Antibody mutations at the interface with a HigA antidote protein

The target is a bacterial addiction module antidote protein of the HigA family, the antitoxin half of a toxin–antitoxin pair. The site combines helical surfaces with two loops, one near the N-terminus and one further along the chain. The binder is an antibody Fv, made of a heavy (VH) and a light (VL) variable domain.

Target sequence: MRMHNPPHPGEIIREFCIAPLNLSVTEAADALGVTRKTLSTLLNGRSGISPEMALRLSKVFGRTPEGWLRLQLQFDLWKTQQSVDIRKLKRVEANV

Starting design: VH: QITLKESGPTLVKPTQTLTLTCTVSGFSVSEAVLHWIRQPPGKALEWLGVIWRSDRPHYNAAFMSRLTITKDNSKNQVVLTMNNMDPVDTATYYCARLVGITVGIGYWGQGTLVTVSS VL: DIQMTQSPSSLSASVGDRVTITCKASQDVFTDLAWYQQKPGKAPKLLIYDASSRYTGVPDRFSGSGYGTDFTFTISSLQPEDIATYFCQQNTQFPYTFGQGTKLEIK

Modelled complex:
């Protein structure tokens, strides 16, 4: 069953990485080697986890880069399903 | 220093609503992410849901139609409400706190057994 | 949902024995796998996180390994106090899901 209304990955980073370590956004951005603006945009849900950011998150906070990207995939797919209507599309069959 | 304690009824009749309270110490619920997890006797643990620092809940889809998780910041408590209880809902109910994203669930309450029978 | 399946469901071993428990995920969980110990009437206790890292205060006889879908938990030299049920848990995605447990007994 696909996850219902998954949190944006920025919420996961804020709630599970930054807050438990008592880091400021500036301190976390420094640890990740990014600008505060770059991290803040991700935390506020205005951007997603890029492959580069997944590598940085993995190094600094743990988990695999693939695990971070899967969180983003799940959010993006669910969000897109709320606004895209594919019910009229049909499977293309092979000619046999 | 960090403690969590579940409280509420130990016996509930079928169709009734269960309300459980998790009282925490050593941290503020307004600053934490808390989970509810249950364990039927002799069976695997089941994750029920989480409540974020923002008070936004996220539920396991299997339970979301009858589950509500809320916070009471003034009492430093998290509350689980589950409607329409059934004998299969007999379980020990735990509230829990995540240590960190990689570390997992390091802080557990003692649990409270809820029996659902007529 | 990601189903977690443990093997064996129970086992009996002698003090000093090497004990191995396996856990299989129905989907790739990468390294997002934890192991817990639960004694009767008690809440679970975290032992291993991130597939192979020991939690604070956990003796070094406890270890874990694996990646993806197949994971192993090992007690290198079983002690009397290790009588418990052990279970795995994936935390790669919600809902978090748990193995059914392995009941470990001392002969």
């Amino acid at each position: 069953m696909r996850m219902h209304n998954p949190p944006h990955p920025g919420e996961i980073i804020r709630e599970f990485c930054i807050a438990p370590l008592n880091l400021s956004v500036t301190e976390a951005a420094d640890a990740l080697g990014v600008t505060r603006k770059t991290l803040s945009t991700l935390l506020n849900g205005r951007s997603g986890i890029s492959p580069e950011m997944a590598l940085r998150l993995s190094k600094v906070f743990g988990r695999t880069p693939e695990g971070w990207l899967r969180l983003q995939l799940q959010f993006d797919l669910w969000k897109t399903q709320q606004s895209v209507d594919i019910r009229k599309l049909k499977r293309v069959e092979a000619n046999v | 220093q960090i403690t969590l304690k579940e409280s509420g009824p130990t016996l509930v009749k079928p169709t009734q609503t269960l309300t459980l309270t998790c009282t925490v110490s050593g941290f503020s619920v307004s600053e934490a992410v808390l989970h509810w997890i249950r364990q039927p006797p002799g069976k695997a643990l089941e994750w029920l849901g989480v409540i974020w620092r923002s008070d936004r809940p996220h539920y396991n889809a299997a339970f979301m139609s009858r589950l509500t998780i809320t916070k009471d910041n003034s009492k430093n408590q998290v509350v689980l409400t589950m409607n329409n209880m059934d004998p299969v809902d007999t379980a020990t109910y735990y509230c829990a706190r995540l240590v960190g994203i990689t570390v997992g669930i390091g802080y557990w309450g003692q649990g409270t057994l809820v029996t659902v029978s007529s | 949902d990601i189903q977690m399946t443990q093997s064996p469901s129970s086992l009996s071993a002698s003090v000093g024995d090497r004990v191995t428990i396996t856990c299989k995920a129905s989907q790739d969980v990468f390294t997002d796998l934890a192991w817990y110990q639960q004694k009767p009437g008690k809440a679970p206790k975290l032992l291993i996180y991130d597939a192979s890292s020991r939690y604070t205060g956990v003796p070094d006889r406890f270890s874990g390994s694996g990646y993806g879908t197949d994971f192993t938990f090992t007690i290198s030299s079983l002690q009397p106090e290790d009588i418990a049920t052990y279970f795995c848990q994936q935390n790669t995605q919600f809902p978090y899901t748990f193995g059914q447990g392995t009941k470990l007994e001392i002969k």

All structures and outcomes here come from computation, and none has been measured in the lab. Numbering runs sequentially along each chain, and residues without a VH or VL label belong to the target. Each mutant is made from, and compared with, the baseline, meaning the best design so far.

Q: In the starting design, VH Arg53 forms a salt bridge with Glu15 and touches Ala19, while VH His58 touches Met3 and hydrogen-bonds to the Asn5 backbone. Does tyrosine in place of VH Arg53, with phenylalanine in place of VH His58, weaken binding?

A: No, the pair is predicted to strengthen it, and this mutant becomes the baseline. VH Tyr53 gives up the salt bridge, but it and VH Ser54 gain backbone hydrogen bonds to Glu15. VH Phe58 lies against Met3, Asn5, Pro6 and Pro7. A nonpolar ring plausibly suits those prolines, though neither mutation can be credited alone.

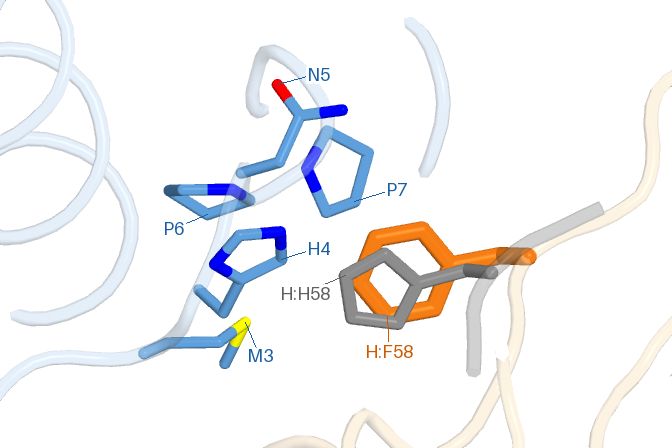
Phenylalanine (orange) in place of VH His58 (gray), with target residues Met3 to Pro7 in blue. Throughout, dashed lines are the polar contacts of just the one model drawn; only those that persist from model to model count as bonds in the text.

Q: VH Leu98 rests on Phe16, and VL Phe94 on Met3, Pro7 and Phe16. Should a mutant with valine in place of VH Leu98 and glutamine in place of VL Phe94 bind worse than the baseline?

A: Yes, it is expected to bind far worse. VH Val98 makes no stable contact, and VL Gln94 keeps only Met3. Stripping nonpolar cover from Phe16 is a likely cause.

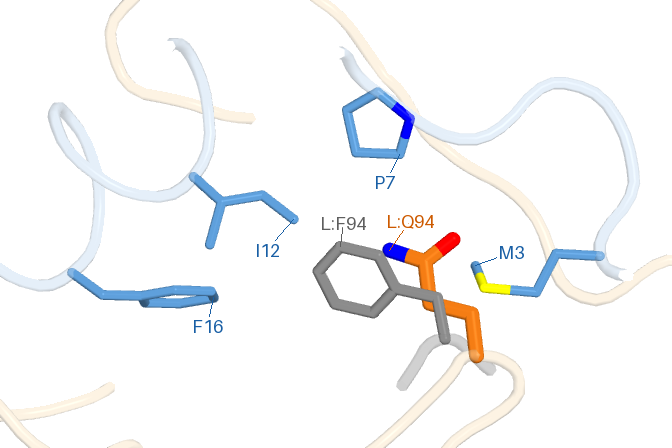
Glutamine in place of VL Phe94, with Met3, Pro7, Ile12 and Phe16.

Q: VH Trp52 sits against Pro7, Ile12, Glu15 and Phe16. True or false: phenylalanine in place of VH Trp52 strengthens binding.

A: True, predicted binding improves greatly, and the mutation joins the baseline. VH Phe52 touches the same four residues, so the contacts alone do not explain the gain. The smaller ring may simply fit this mostly nonpolar patch more comfortably.

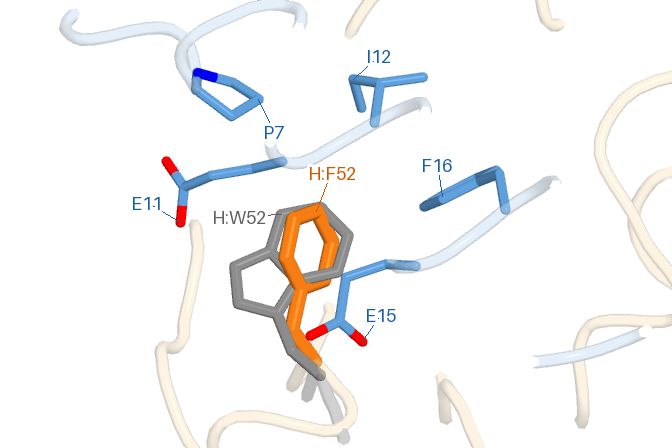
Phenylalanine in place of VH Trp52, with Pro7, Ile12, Glu15 and Phe16.

Q: VH Arg56 forms a salt bridge with Glu11, and VL Phe94 now touches Met3 and Pro7. Do glutamate in place of VH Arg56 and proline in place of VL Phe94 make a better binder?

A: No, the modelled binder is much poorer. VH Glu56 hardly reaches Glu11, VL Pro94 keeps only Met3, and VH Ile101 loses a backbone hydrogen bond with Phe16. Both repulsion between the glutamates and loss of the aromatic ring may contribute.

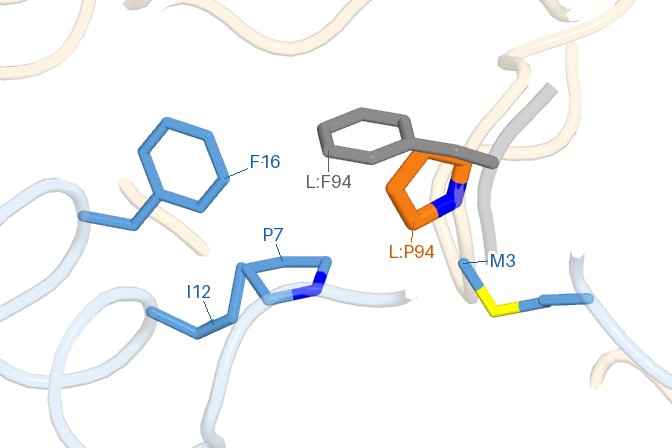
Proline in place of VL Phe94, with Met3, Pro7, Ile12 and Phe16.

Q: VH Val33 touches Glu15 and Phe16, while VL Phe30 covers Thr64, Glu66, Gly67 and Arg70. Does lysine in place of VH Val33, with valine in place of VL Phe30, weaken binding?

A: Yes, computed binding falls sharply. VH Lys33 adds a hydrogen bond to the Glu15 backbone, but VL Val30 misses Gly67 and Arg70, and VH Ile101 loses its backbone bonds to Phe16 and Arg63. A charge beside Phe16 and reduced cover on the helix could both be costly.

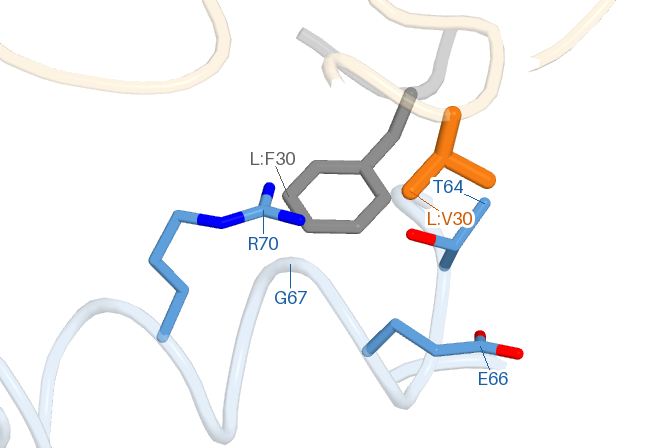
Valine in place of VL Phe30, with Thr64, Glu66, Gly67 and Arg70.

Q: VH Phe52 meets Pro7, Ile12, Glu15 and Phe16, and VH Ile101, in CDR-H3, nestles among Phe16, Cys17, Phe61, Arg63 and Trp68. Should isoleucine in place of VH Phe52 and tyrosine in place of VH Ile101 make binding worse?

A: Yes, the prediction is far worse than the baseline. VH Ile52 picks up Glu11 but loses Pro7 and Ile12. VH Tyr101 reaches Ile12 but gives up Phe61 and the backbone bond with Phe16. The new shapes probably fit less well, though their effects cannot be separated.

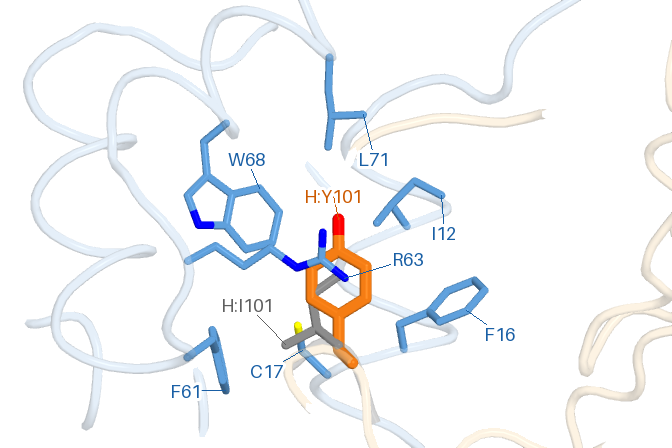
Tyrosine in place of VH Ile101, with Ile12, Phe16, Cys17, Phe61, Arg63 and Trp68.

Q: In the current baseline, VH Phe58 rests on Pro7. True or false: isoleucine in place of VH Phe58 strengthens binding.

A: False; predicted binding is essentially unchanged, and the baseline keeps phenylalanine. VH Ile58 only grazes Met3, and VH Phe52 loses Pro7. New contacts from VH Tyr53 to Pro20 and from VL Phe94 to Phe16 may compensate.

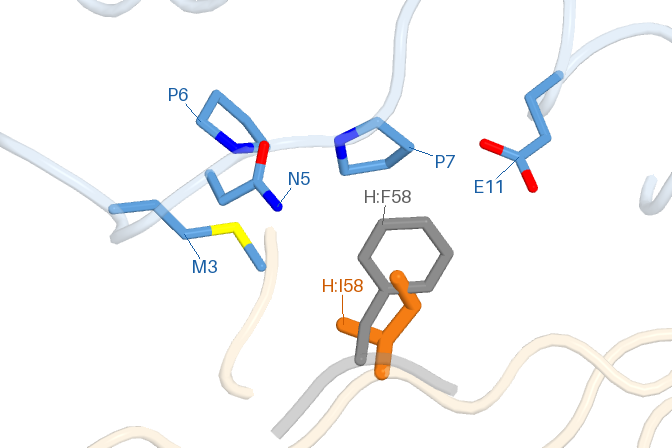
Isoleucine in place of VH Phe58, with Met3, Asn5, Pro6 and Pro7.

Q: VL Thr92, in CDR-L3, hydrogen-bonds to Arg70 and, through its backbone, to Arg63. Does alanine in place of VL Thr92 make a better binder?

A: No, the two are computed to be on par, so threonine stays. VL Ala92 keeps the backbone bond and loses the one to Arg70, which suggests that the latter adds little.

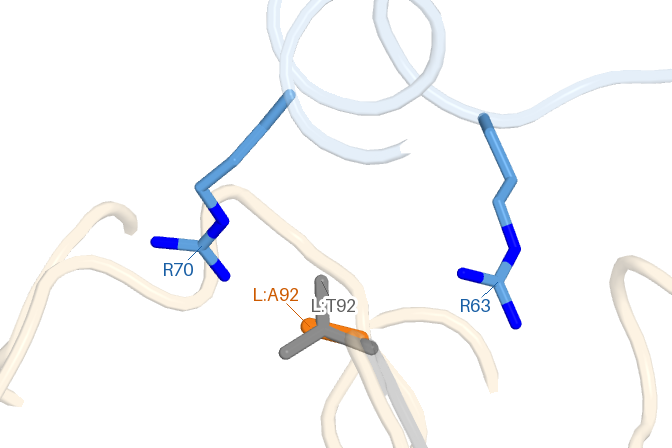
Alanine in place of VL Thr92, with Arg63 and Arg70.

Q: VH Phe58 touches Pro7, while VL Thr31 just brushes Thr64. Does valine in place of each weaken binding?

A: Yes, and the predicted loss is large. VH Val58 leaves Pro7 and scarcely meets Met3, while VL Val31 still only brushes Thr64. The contacts do not explain this result, since VH Ile58 also leaves Pro7 and is tolerated.

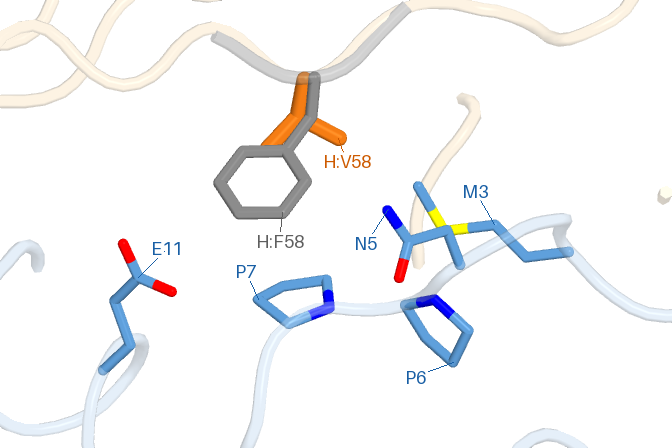
Valine in place of VH Phe58, with Met3, Asn5, Pro6 and Pro7.

Q: VH Leu98 leans on Phe16 from CDR-H3. Should a mutant with tryptophan in place of VH Leu98 bind worse than the baseline?

A: Yes, it is expected to bind much worse. VH Trp98 still meets Phe16, but VH Val33 loses Glu15 and Phe16, and VH Ile101 loses its backbone bond with Phe16. The bulky ring seems to displace its neighbours, and contacts gained elsewhere do not make up for it.

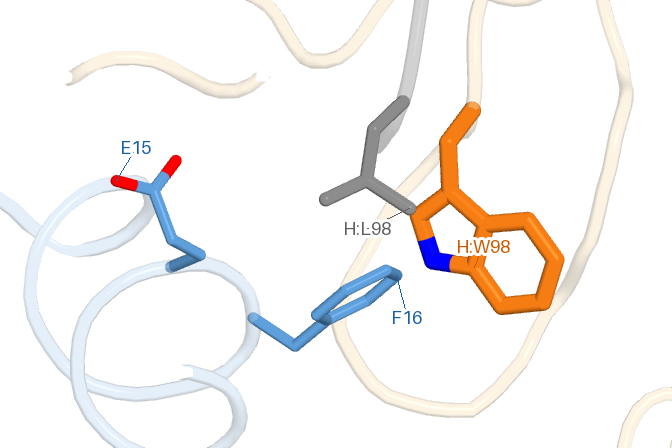
Tryptophan in place of VH Leu98, with Glu15 and Phe16.

Q: VH Thr102 hydrogen-bonds to the Phe61 backbone, and the backbone of VL Asn91 bonds to Arg63. True or false: tyrosine in place of VH Thr102, with glutamate in place of VL Asn91, strengthens binding.

A: False; modelled binding gets much weaker. Both bonds disappear, as do the backbone bonds of VH Ile101. VH Tyr102 lies against Arg63, but VL Glu91 hardly engages that arginine despite its opposite charge. The pair probably upsets the hydrogen-bond network around this target loop.

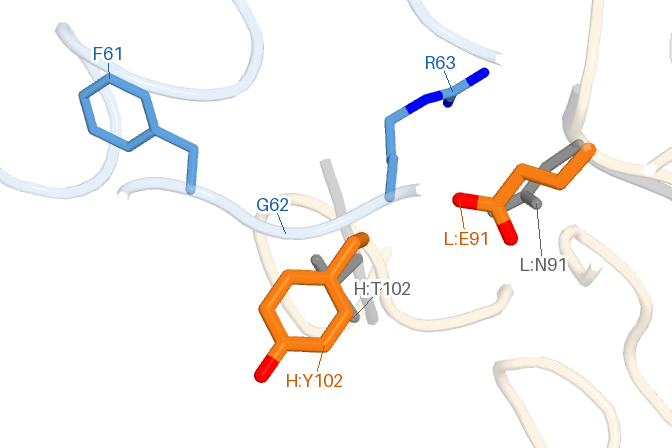
Tyrosine in place of VH Thr102 and glutamate in place of VL Asn91, with Phe61, Gly62 and Arg63.

Q: VH Val33, in CDR-H1, sits against Glu15 and Phe16. Does lysine in place of VH Val33, on its own, make a better binder?

A: No, it is predicted to make a far poorer one. VH Lys33 touches both residues without forming a salt bridge, while VH Phe52 loses Phe16 and VH Ile101 loses both backbone bonds. A long, charged side chain apparently disturbs the packing around Phe16.

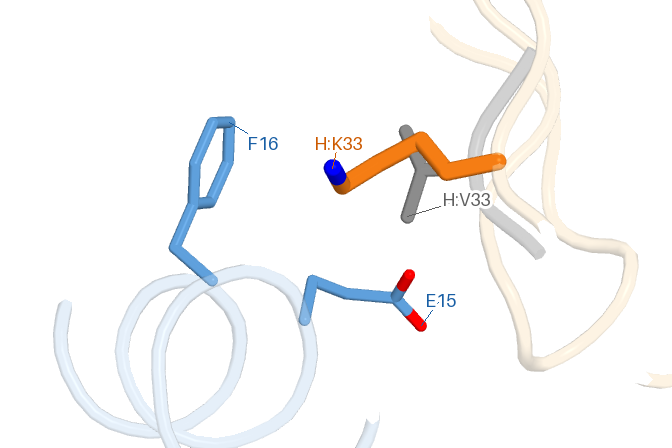
Lysine in place of VH Val33, with Glu15 and Phe16.

Q: VH Phe52 contacts Pro7, Ile12, Glu15 and Phe16, and VL Val29 only skims Arg70. Does methionine in place of VH Phe52, with tryptophan in place of VL Val29, weaken binding?

A: Yes, computed binding is far weaker. VL Trp29 settles against Arg70, but VH Met52 misses Pro7 and Ile12, and CDR-H3 loses hydrogen bonds to Phe16 and Phe61. A flexible chain may be a poor substitute for the flat ring, although the tryptophan could share the blame.

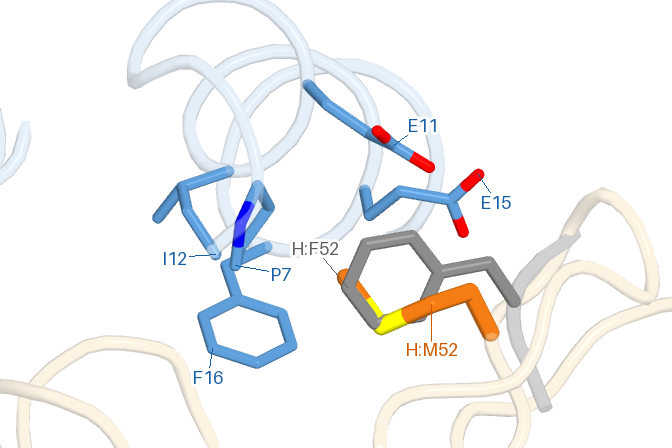
Methionine in place of VH Phe52, with Pro7, Ile12, Glu15 and Phe16.

Q: VH Ile101 touches Phe16, Cys17, Phe61, Arg63 and Trp68. Should leucine in place of VH Ile101 make binding worse?

A: Yes, the prediction is worse than the baseline. VH Leu101 keeps both backbone bonds and every contact except Phe61. The two side chains are isomers, so the position of the branch seems to matter in this pocket.

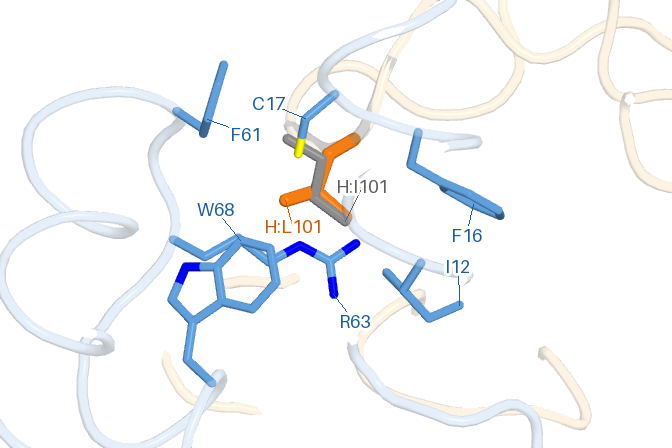
Leucine in place of VH Ile101, with Phe16, Cys17, Phe61, Arg63 and Trp68.

Q: VH Arg56 pairs with Glu11, and VL Phe30 spans Thr64, Glu66, Gly67 and Arg70. True or false: tyrosine in place of VH Arg56, with serine in place of VL Phe30, strengthens binding.

A: False; predicted binding gets weaker. VH Tyr56 merely grazes Asn5. VL Ser30 hydrogen-bonds to Thr64 and Arg70, and VL Asp28 gains a salt bridge with Arg70. These polar gains apparently fail to repay the lost Glu11 salt bridge and aromatic packing.

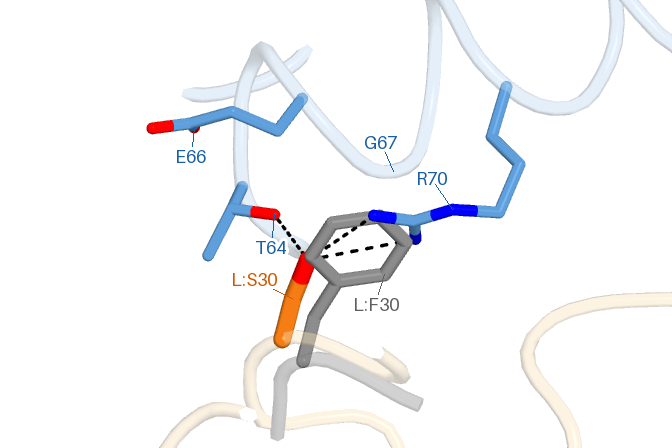
Serine in place of VL Phe30, with Thr64, Glu66, Gly67 and Arg70.

Q: VH Tyr53 touches Glu15 and bonds to it through its backbone, while VL Thr92 bonds to Arg63 and Arg70. Do arginine in place of VH Tyr53 and leucine in place of VL Thr92 make a better binder?

A: Yes, this is the better binder in the model, and it becomes the baseline. VH Arg53, the starting residue, keeps the backbone bond and touches Glu15 and Ala19, without its original salt bridge. VL Leu92 keeps the backbone bond to Arg63 and lies against Gly67 and Arg70. Glycine leaves room on the helix surface that leucine may usefully fill, but neither mutation is tested alone.

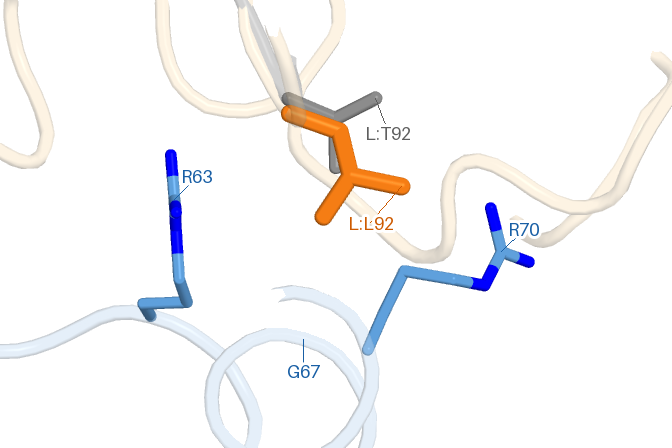
Leucine in place of VL Thr92, with Arg63, Gly67 and Arg70.

Q: VH Phe58 now rests on Pro6 and Pro7. Does tryptophan in place of VH Phe58 weaken binding?

A: Yes, it is predicted to. VH Trp58 keeps both prolines and adds Asn5, but VH Phe52 loses Pro7 and Ile12, and VH Trp47 loses Met3. The larger ring probably gains its contact at its neighbours' expense.

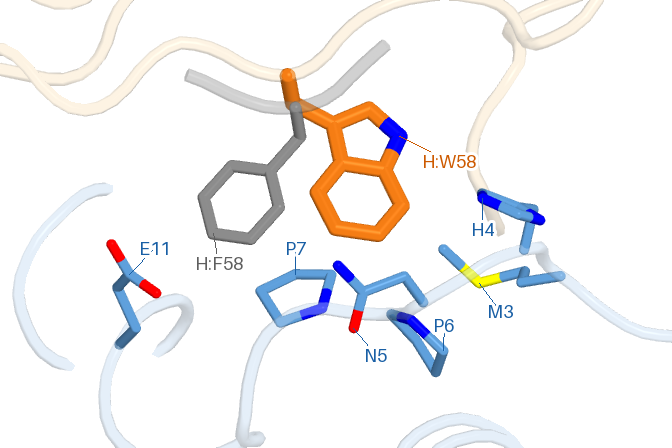
Tryptophan in place of VH Phe58, with Met3, Asn5, Pro6 and Pro7.

The best design overall has phenylalanine in place of both VH Trp52 and VH His58, and leucine in place of VL Thr92, with VH Arg53 restored. It is predicted to bind far better than the starting design, and its interface is modelled with confidence.

Final design: VH: QITLKESGPTLVKPTQTLTLTCTVSGFSVSEAVLHWIRQPPGKALEWLGVIFRSDRPFYNAAFMSRLTITKDNSKNQVVLTMNNMDPVDTATYYCARLVGITVGIGYWGQGTLVTVSS VL: DIQMTQSPSSLSASVGDRVTITCKASQDVFTDLAWYQQKPGKAPKLLIYDASSRYTGVPDRFSGSGYGTDFTFTISSLQPEDIATYFCQQNLQFPYTFGQGTKLEIK

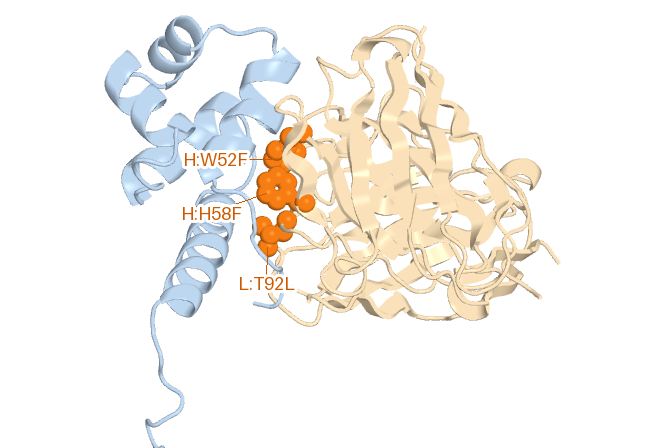
The final complex, with the target in pale blue, the binder in pale orange and the side chains that differ from the start as orange spheres.

What this target wants, according to the predictions, is closely fitted nonpolar packing around Phe16. They favor VH Phe52 over tryptophan, VH Ile101 over leucine, VH Leu98 over tryptophan and VH Val33 over lysine. The backbone hydrogen bond between VH Ile101 and Phe16 also looks worth protecting, because every mutant that loses it is predicted to bind far worse.

Around that core, the evidence comes mostly from paired mutations and is less certain. The predictions favor a positive charge at VH 56 facing Glu11, an aromatic ring at VL 30 and leucine at VL 92 over Gly67 and Arg70, and an aromatic ring at VL 94 beside Met3 and Pro7. VH 58 accepts phenylalanine or isoleucine. The changes to avoid are tryptophan's bulk at VH 58 or VH 98, a long charged side chain beside Phe16, and trading broad nonpolar contact for a small polar group, even one that makes new hydrogen bonds.